The target is an archaeal HNH endonuclease.

Target sequence: MHKYKVPRQEEKCVICDRLRESESLYCKYHRLAYERLKSGYNEWRKRKKNITWSKYLDVVYNNKYTGKWIKEVIEGIRRGKHEGKT

Starting minibinder sequence: SLEEKVEKALEAMEEAVEEAKKKGISTGGFFKAILFFFVDDEEQEEILEKLEKIIKKGKSKKLKSVKLKIEEVSEEDFQIFSEILGEKLKKALQ

The predicted pose of the binder on its target:
């Protein structure tokens, strides 16, 4: 019996060398980091009037104990903004 | 063992919450988000997911007493609590 190779349309995570999850630009760990980052922002906004996404990212990024995957996601977000300015 | 690391992480979180309460620092809705901000590897992801499950089941008396209702979160309280929690978790998980 023949074993198929189904072509994967997905490539590696846009941040690292892990494979992407289906229908995502990220691997499992960067996708979770992104979702947690967004979820934390939504919770913060419910409780602090005028925090912007950009300021929130600064606060989280500069926190000494923030983990690698969260910081890498923030870096990717900022790089995209920089690249879009030209 | 994984079970020992989960127990150490729970103790670290309980100590962090107690210290924050003594300092009058708000710990409410941020501690879940902050917990997952500290993840650096796959083992830590698994440990912290198990810890979250323990907290949701209400199996910690010390964490059950934490008021999860926060009216306002300041940047200063976030930084202070994240330092308290981060230091304790880092020691417990390393």
């Amino acid at each position: 019996m023949h074993k198929y190779k189904v072509p994967r349309q997905e490539e590696k995570c846009v941040i690292c060398d892990r494979l992407r999850e289906s229908e995502s630009l990220y691997c499992k760990y960067h996708r979770l980091a992104y979702e947690r980052l967004k979820s934390g922002y939504n919770e913060w906004r419910k409780r602090k009037k005028n925090i912007t996404w950009s300021k929130y990212l600064d606060v989280v990024y500069n926190n000494k104990y923030t983990g690698k995957w969260i910081k890498e996601v923030i870096e990717g977000i900022r790089r995209g903004k920089h690249e879009g300015k030209t | 063992s994984l079970e020992e690391k989960v127990e150490k992480a729970l103790e670290a979180m309980e100590e962090a919450v107690e210290e924050a309460k003594k300092k009058g620092i708000s710990t409410g809705g941020f501690f879940k988000a902050i917990l997952f901000f500290f993840v650096d590897d796959e083992e830590q992801e698994e440990i912290l997911e198990k810890l979250e499950k323990i907290i949701k089941k209400g199996k910690s008396k010390k964490l059950k007493s934490v008021k999860l209702k926060i009216e306002e979160v300041s940047e200063e309280d976030f930084q202070i609590f994240s330092e308290i929690l981060g230091e304790k978790l880092k020691k417990a998980l390393q």

Every structure and binding outcome here is a computed prediction, and none was measured.

How does binding shift, if at all, when the binder takes the substitutions I70N+F78A+G86S? It is predicted to shift downward. Originally, the binder's helical Phe78 rests against the target's Trp44 and Val59, while the other two positions only graze the target. The variant cannot be placed reliably. Losing the aromatic ring is a plausible cause, though this round does not isolate it.

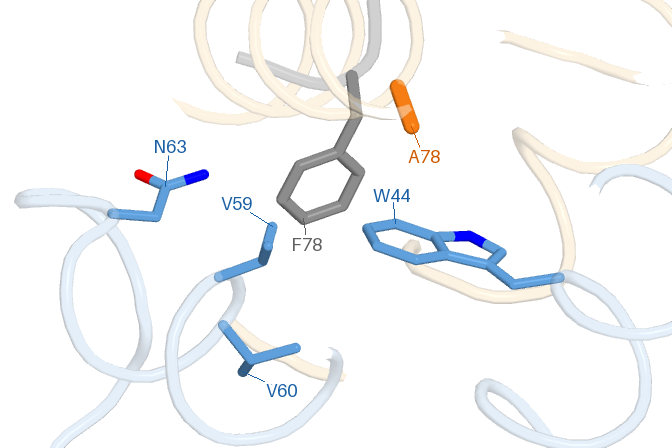
F78A beside the target's Trp44, Val59, Val60 and Asn63, with the old side chain gray, the new one orange and target residues blue. Dashes in these pictures mark polar contacts in a single prediction; the text follows the consensus of the predictions, so the two can differ.

Had the binder carried V73I+E87K, would it hold the target more firmly? No, about as firmly as before, by prediction. Loop position 73 still meets the target's Arg47, and helix position 87 still lies against its Tyr65 despite the reversed charge. The starting sequence remains the working design.

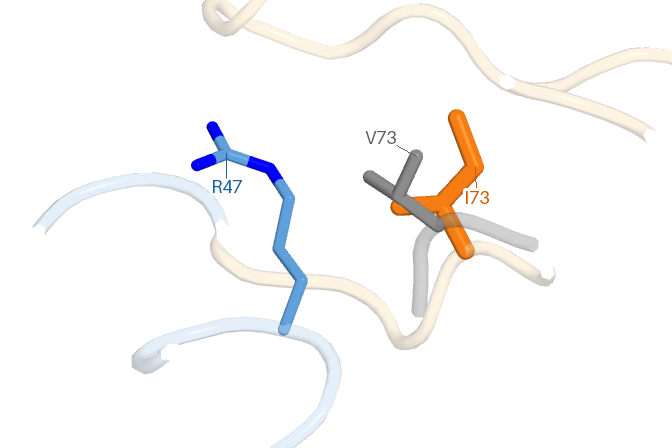
V73I beside the target's Arg47.

Does F37E+D40K bring any binding penalty or bonus? A penalty is predicted. The binder's Phe37 touches the target's Val60 and shares a backbone hydrogen bond with its Gly67, while the binder's loop residue Asp40 bonds to the backbone of target Lys68. No dependable arrangement emerges for the variant. A carboxylate may sit poorly in a nonpolar spot, and a lysine side chain cannot accept hydrogen bonds as aspartate does.

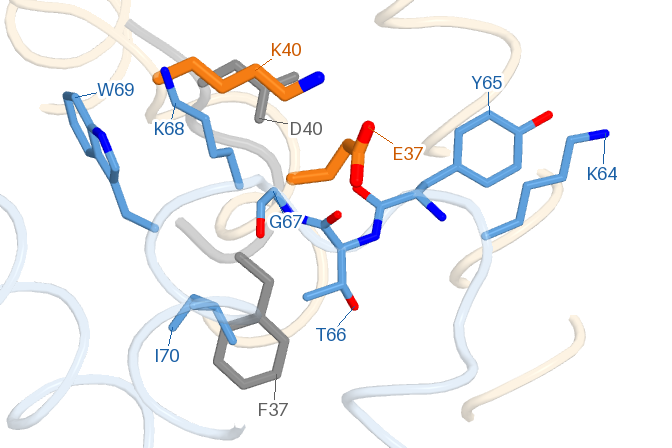
F37E+D40K laid onto the earlier design's pose, beside target residues Lys64 through Ile70.

Does F36Y+E42I+E72D improve or worsen binding? It worsens predicted binding, and the variant's placement is uncertain. Beforehand, binder Phe36 leans on target Arg36, binder Glu42 hydrogen-bonds to target Tyr29, and binder Glu72 skims target Arg47. Isoleucine's side chain cannot make that hydrogen bond, which may account for part of the loss.

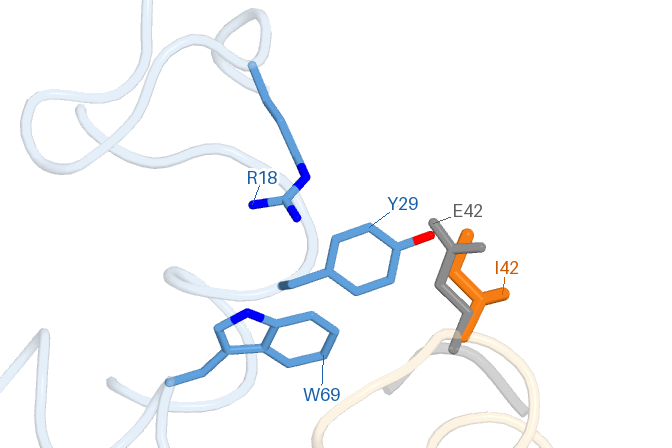
E42I beside the target's Arg18, Tyr29 and Trp69.

How would you characterise the outcome of G29A+F36G? Predicted binding is impaired. Loop position 29 brushes the target's Arg47 either way, but glycine at 36 gives up most of the contact with its Arg36. The binder's Val39 and Glu42 also let go of the target's Trp69 and Tyr29, respectively. Glycine may loosen its helix and unsettle the stretch that follows.

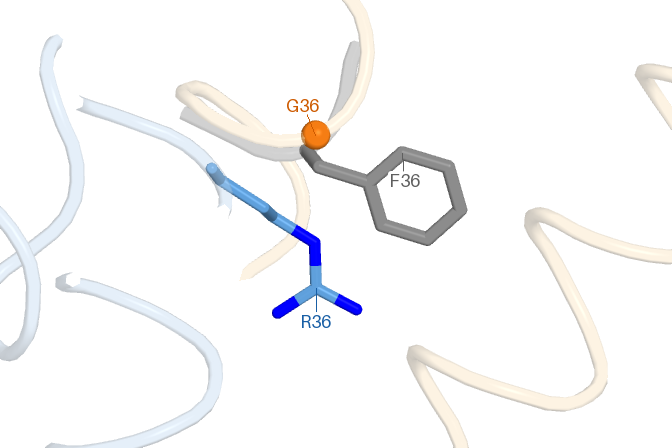
F36G beside the target's Arg36.

Which way, if any, does binding move with F37L+I70D? In the prediction it hardly moves, so the working design stands. Leucine at 37 keeps the backbone bond to the target's Gly67 and touches its Thr66 in place of Val60. Loop position 70 sheds only a faint contact with target Arg47. An aromatic ring appears optional at 37.

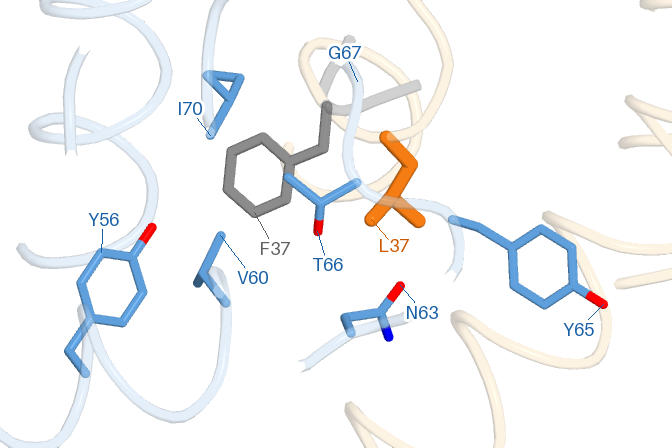
F37L with the target's Val60, Thr66, Gly67 and nearby residues.

With F37A+F78E+G86A, would the binder grip more firmly? No, it is predicted to grip far less firmly, and no trustworthy complex emerges. Two phenylalanines that covered the target's Val60, Trp44 and Val59 disappear together, one replaced by a charge. That probably matters more than the methyl added at 86, which had little contact with target Tyr65.

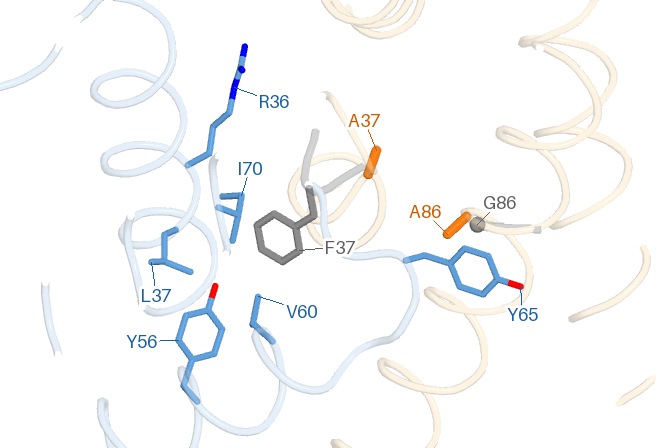
F37A+G86A laid onto the earlier design's pose, near target residues including Val60, Tyr65 and Ile70.

Does E42V+E72W+F78Q carry a penalty, a bonus or neither? It carries a large predicted penalty. Valine at 42 lacks the group that bonded to the target's Tyr29, tryptophan at 72 adds bulk near its Arg47, and glutamine at 78 offers a polar amide to its nonpolar Trp44 and Val59. With the variant's position unresolved, any of these could contribute.

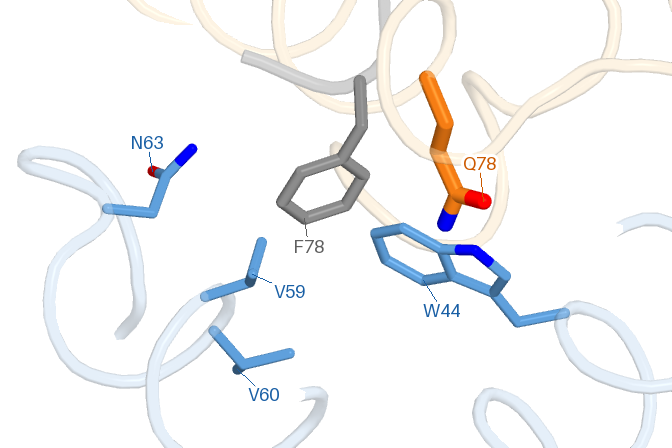
F78Q laid onto the earlier design's pose, beside the target's Trp44, Val59, Val60 and Asn63.

Can you tell whether F36L+V73I+E87K improves or worsens binding? It improves predicted binding, and all three substitutions enter the working design. Leucine at 36 keeps the contact with target Arg36, and lysine at 87 the one with target Tyr65. The binder's Ile73 reaches the target's Trp44 as well as Arg47. Binder Phe78 adds target Val60 and Asn63, although binder Ser82 loses its hydrogen bond to that asparagine. Since V73I+E87K alone looked neutral, leucine seems to make the difference in this combination, perhaps by letting the binder settle closer.

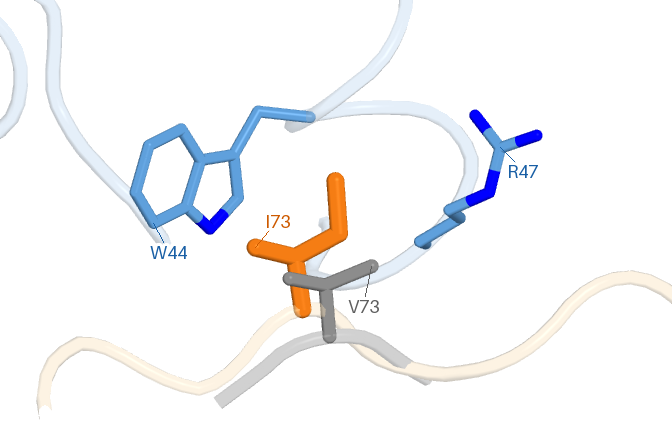
V73I beside the target's Trp44 and Arg47.

What is the binding outcome of E71W+Q79F? Predicted binding is greatly impaired. The binder's helical Gln79 hydrogen-bonds to the target's Asn63 and Val59 backbone, whereas phenylalanine merely rests on the asparagine. Loop position 71 trades a glancing touch on target Arg47 for one on Glu43. The lost bonds are a likely cause, and the salt bridge from binder Glu49 to target Arg36 also goes.

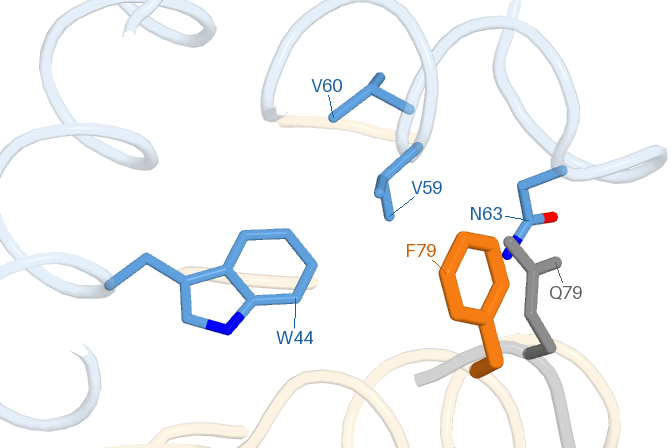
Q79F beside the target's Trp44, Val59, Val60 and Asn63.

Could you say how binding shifts, if at all, with A33K+F37M+I70E? It shifts upward in the prediction, and this becomes the working design. Alanine at helix position 33 had no lasting contact, but lysine forms a salt bridge with the target's Glu43, despite the like charge of its nearby Lys46. Methionine at 37 preserves phenylalanine's contacts with the target's Arg36, Val60, Gly67 and Ile70, while the binder's Glu70 has no regular partner. The new charge pair may help, but it is not tested alone.

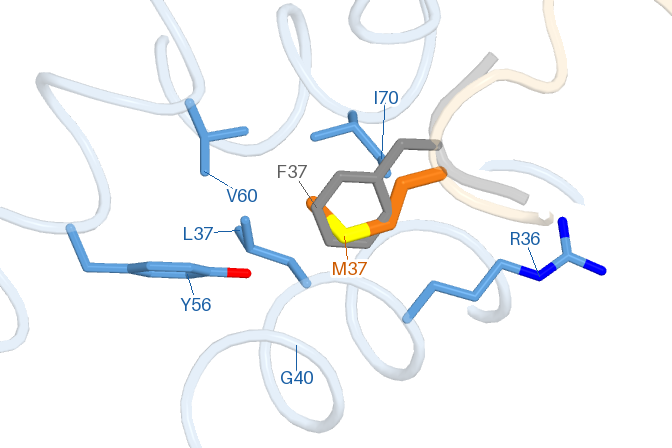
F37M among target residues including Arg36, Val60 and Ile70.

Had the working design included V39L+E49Q+I73M, would it hold on more firmly? No, less firmly, according to the prediction. Loop position 39 loses the target's Trp69, neutral glutamine at 49 cannot keep the salt bridge to its Arg36, and methionine at 73 only skims its Trp44 and Lys48. Binder Glu52 picks up a bridge to that arginine, apparently without making up the difference.

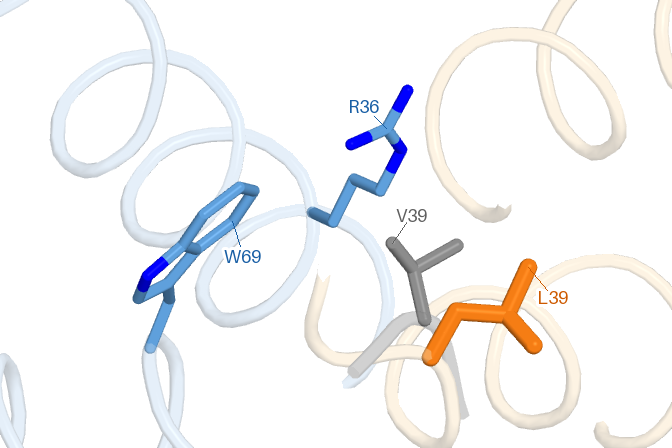
V39L beside the target's Arg36 and Trp69.

With D41F+E71Y, is there any penalty or bonus? There is a large predicted penalty. Like the acids they replace, these loop aromatics only graze the target's Trp69 and Arg47, so local contacts explain little. The cost may be indirect, as the binder's Lys33 and Glu49 lose their salt bridges to the target's Glu43 and Arg36.

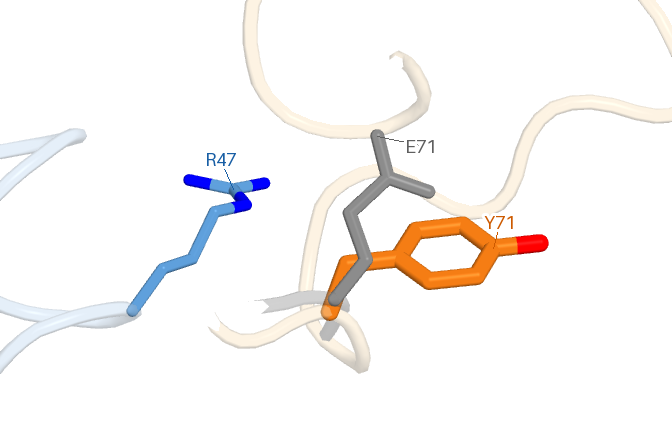
E71Y beside the target's Arg47.

Does D40Y+S74W+F78L help or harm binding? It harms predicted binding severely. At 40, aspartate's hydrogen bond to the backbone of target Lys68 gives way to one with the backbone of target Tyr65. Tryptophan at 74 finds no stable partner. Leucine at 78 retains the target's Trp44 but loses its Val59 and Asn63, suggesting that this position needs breadth as well as hydrophobicity.

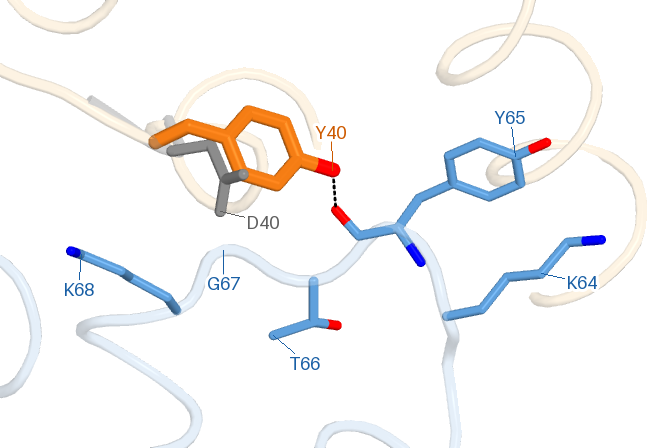
D40Y beside target residues Lys64 through Lys68.

How would you describe binding after V39Q+E42D+E75M? It is predicted to be greatly impaired. Glutamine at 39 scarcely reaches the target's Trp69. Aspartate at 42, one carbon shorter than glutamate, still touches target Tyr29 but loses the hydrogen bond to it and a salt bridge to target Arg18. Methionine at 75 gains nonpolar contact with the target's Trp44 and Ile51 while forfeiting the bridge to its Lys55. The added packing seems too little compensation.

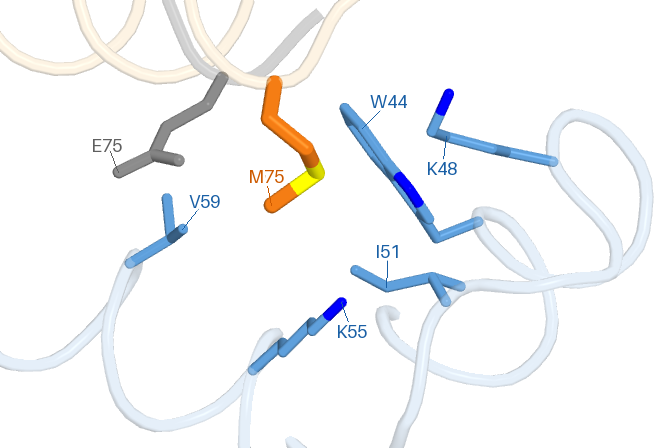
E75M beside the target's Trp44, Lys48, Ile51, Lys55 and Val59.

Where, if anywhere, does F30W+F78S+Q79M shift binding? Far downward, in the prediction. The binder's helical Phe30 lies against the target's Glu43, Trp44 and Arg47, yet the larger tryptophan makes only fleeting contact. Serine at 78 keeps just target Trp44, and methionine at 79 touches target Val59 without glutamine's hydrogen bonds. All three positions lose something, so the blame cannot be apportioned.

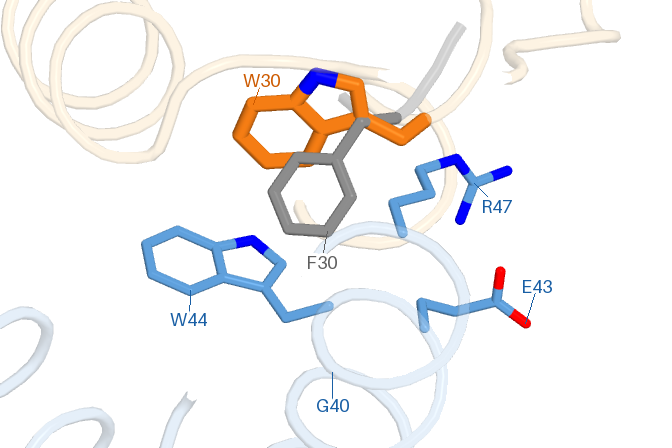
F30W beside the target's Gly40, Glu43, Trp44 and Arg47.

Given F38Q+L48Y, would the binder hold the target more firmly? Yes, more firmly by prediction, and both substitutions join the working design. The contacts at these helix positions do not explain why: glutamine at 38 meets target Tyr65 as phenylalanine did, and neither residue at 48 engages the target consistently. Elsewhere, binder Phe30 trades target Arg47 for Gly40, and binder Glu45 gains target Tyr29. Binder Lys33 exchanges its salt bridge for a hydrogen bond to target Ser39, so that bridge appears dispensable.

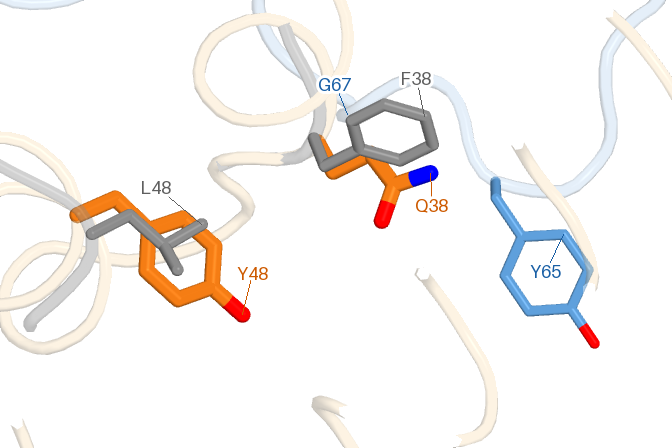
F38Q+L48Y with the target's Tyr65 and Gly67.

Does M37A+V39A mean a penalty, a bonus or no change? It means a large predicted penalty. Alanine at 37 keeps the backbone bond to the target's Gly67 and the contact with its Ile70, but alanine at 39 falls nearly out of reach of its Trp69. The contacts point to the missing valine, although the loss of methionine's bulk may count too.

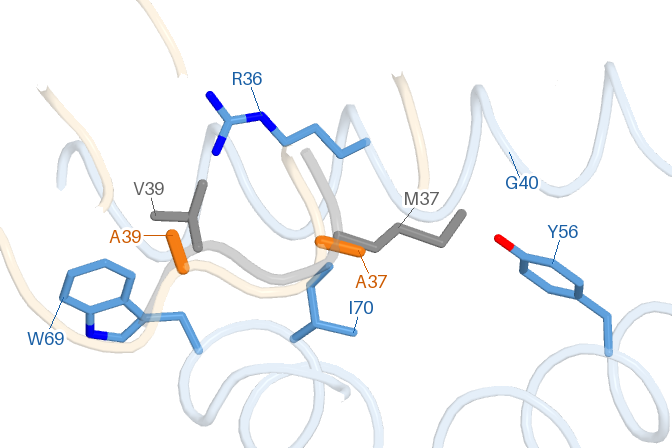
M37A+V39A beside the target's Arg36, Gly40, Tyr56, Trp69 and Ile70.

The best design overall combines F36L+V73I+E87K, A33K+F37M+I70E and F38Q+L48Y. It is predicted to bind far better than the start, and its interface is modelled with confidence.

Final sequence: SLEEKVEKALEAMEEAVEEAKKKGISTGGFFKKILLMQVDDEEQEEIYEKLEKIIKKGKSKKLKSVKLKEEEISEEDFQIFSEILGKKLKKALQ

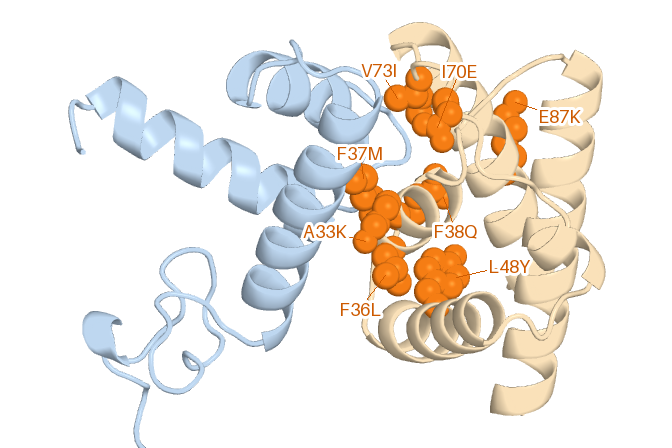
The whole final complex, with the target pale blue, the binder pale orange and side chains that differ from the start as orange spheres.

The predictions favor a binder that covers the target's nonpolar surface with well-fitted side chains. The binder's Phe30, Ile73 and Phe78 gather around target Trp44, and its Val39 meets target Trp69. Every round that replaces Phe78 or Val39 fares worse, though always alongside other substitutions. Leucine suits binder position 36, against target Arg36, and position 37 accepts methionine, phenylalanine or leucine while its backbone bonds to target Gly67.

Around these, the predictions favor polar side chains long enough to reach their partners: glutamates at binder positions 42, 45, 49 and 75 for the target's Arg18, Arg36 and Lys55, aspartate at 40 for its Lys68 backbone, and glutamine at 79 for its Val59 backbone and Asn63. Lysine fits at 33, near the target's Ser39 and Glu43, while positions 38 and 87 tolerate different side chains against its Tyr65. The predictions disfavor combinations that shrink the nonpolar anchors or make them polar, strip away hydrogen-bonding groups, or put large aromatics at peripheral loop positions such as 41, 71, 72 and 74.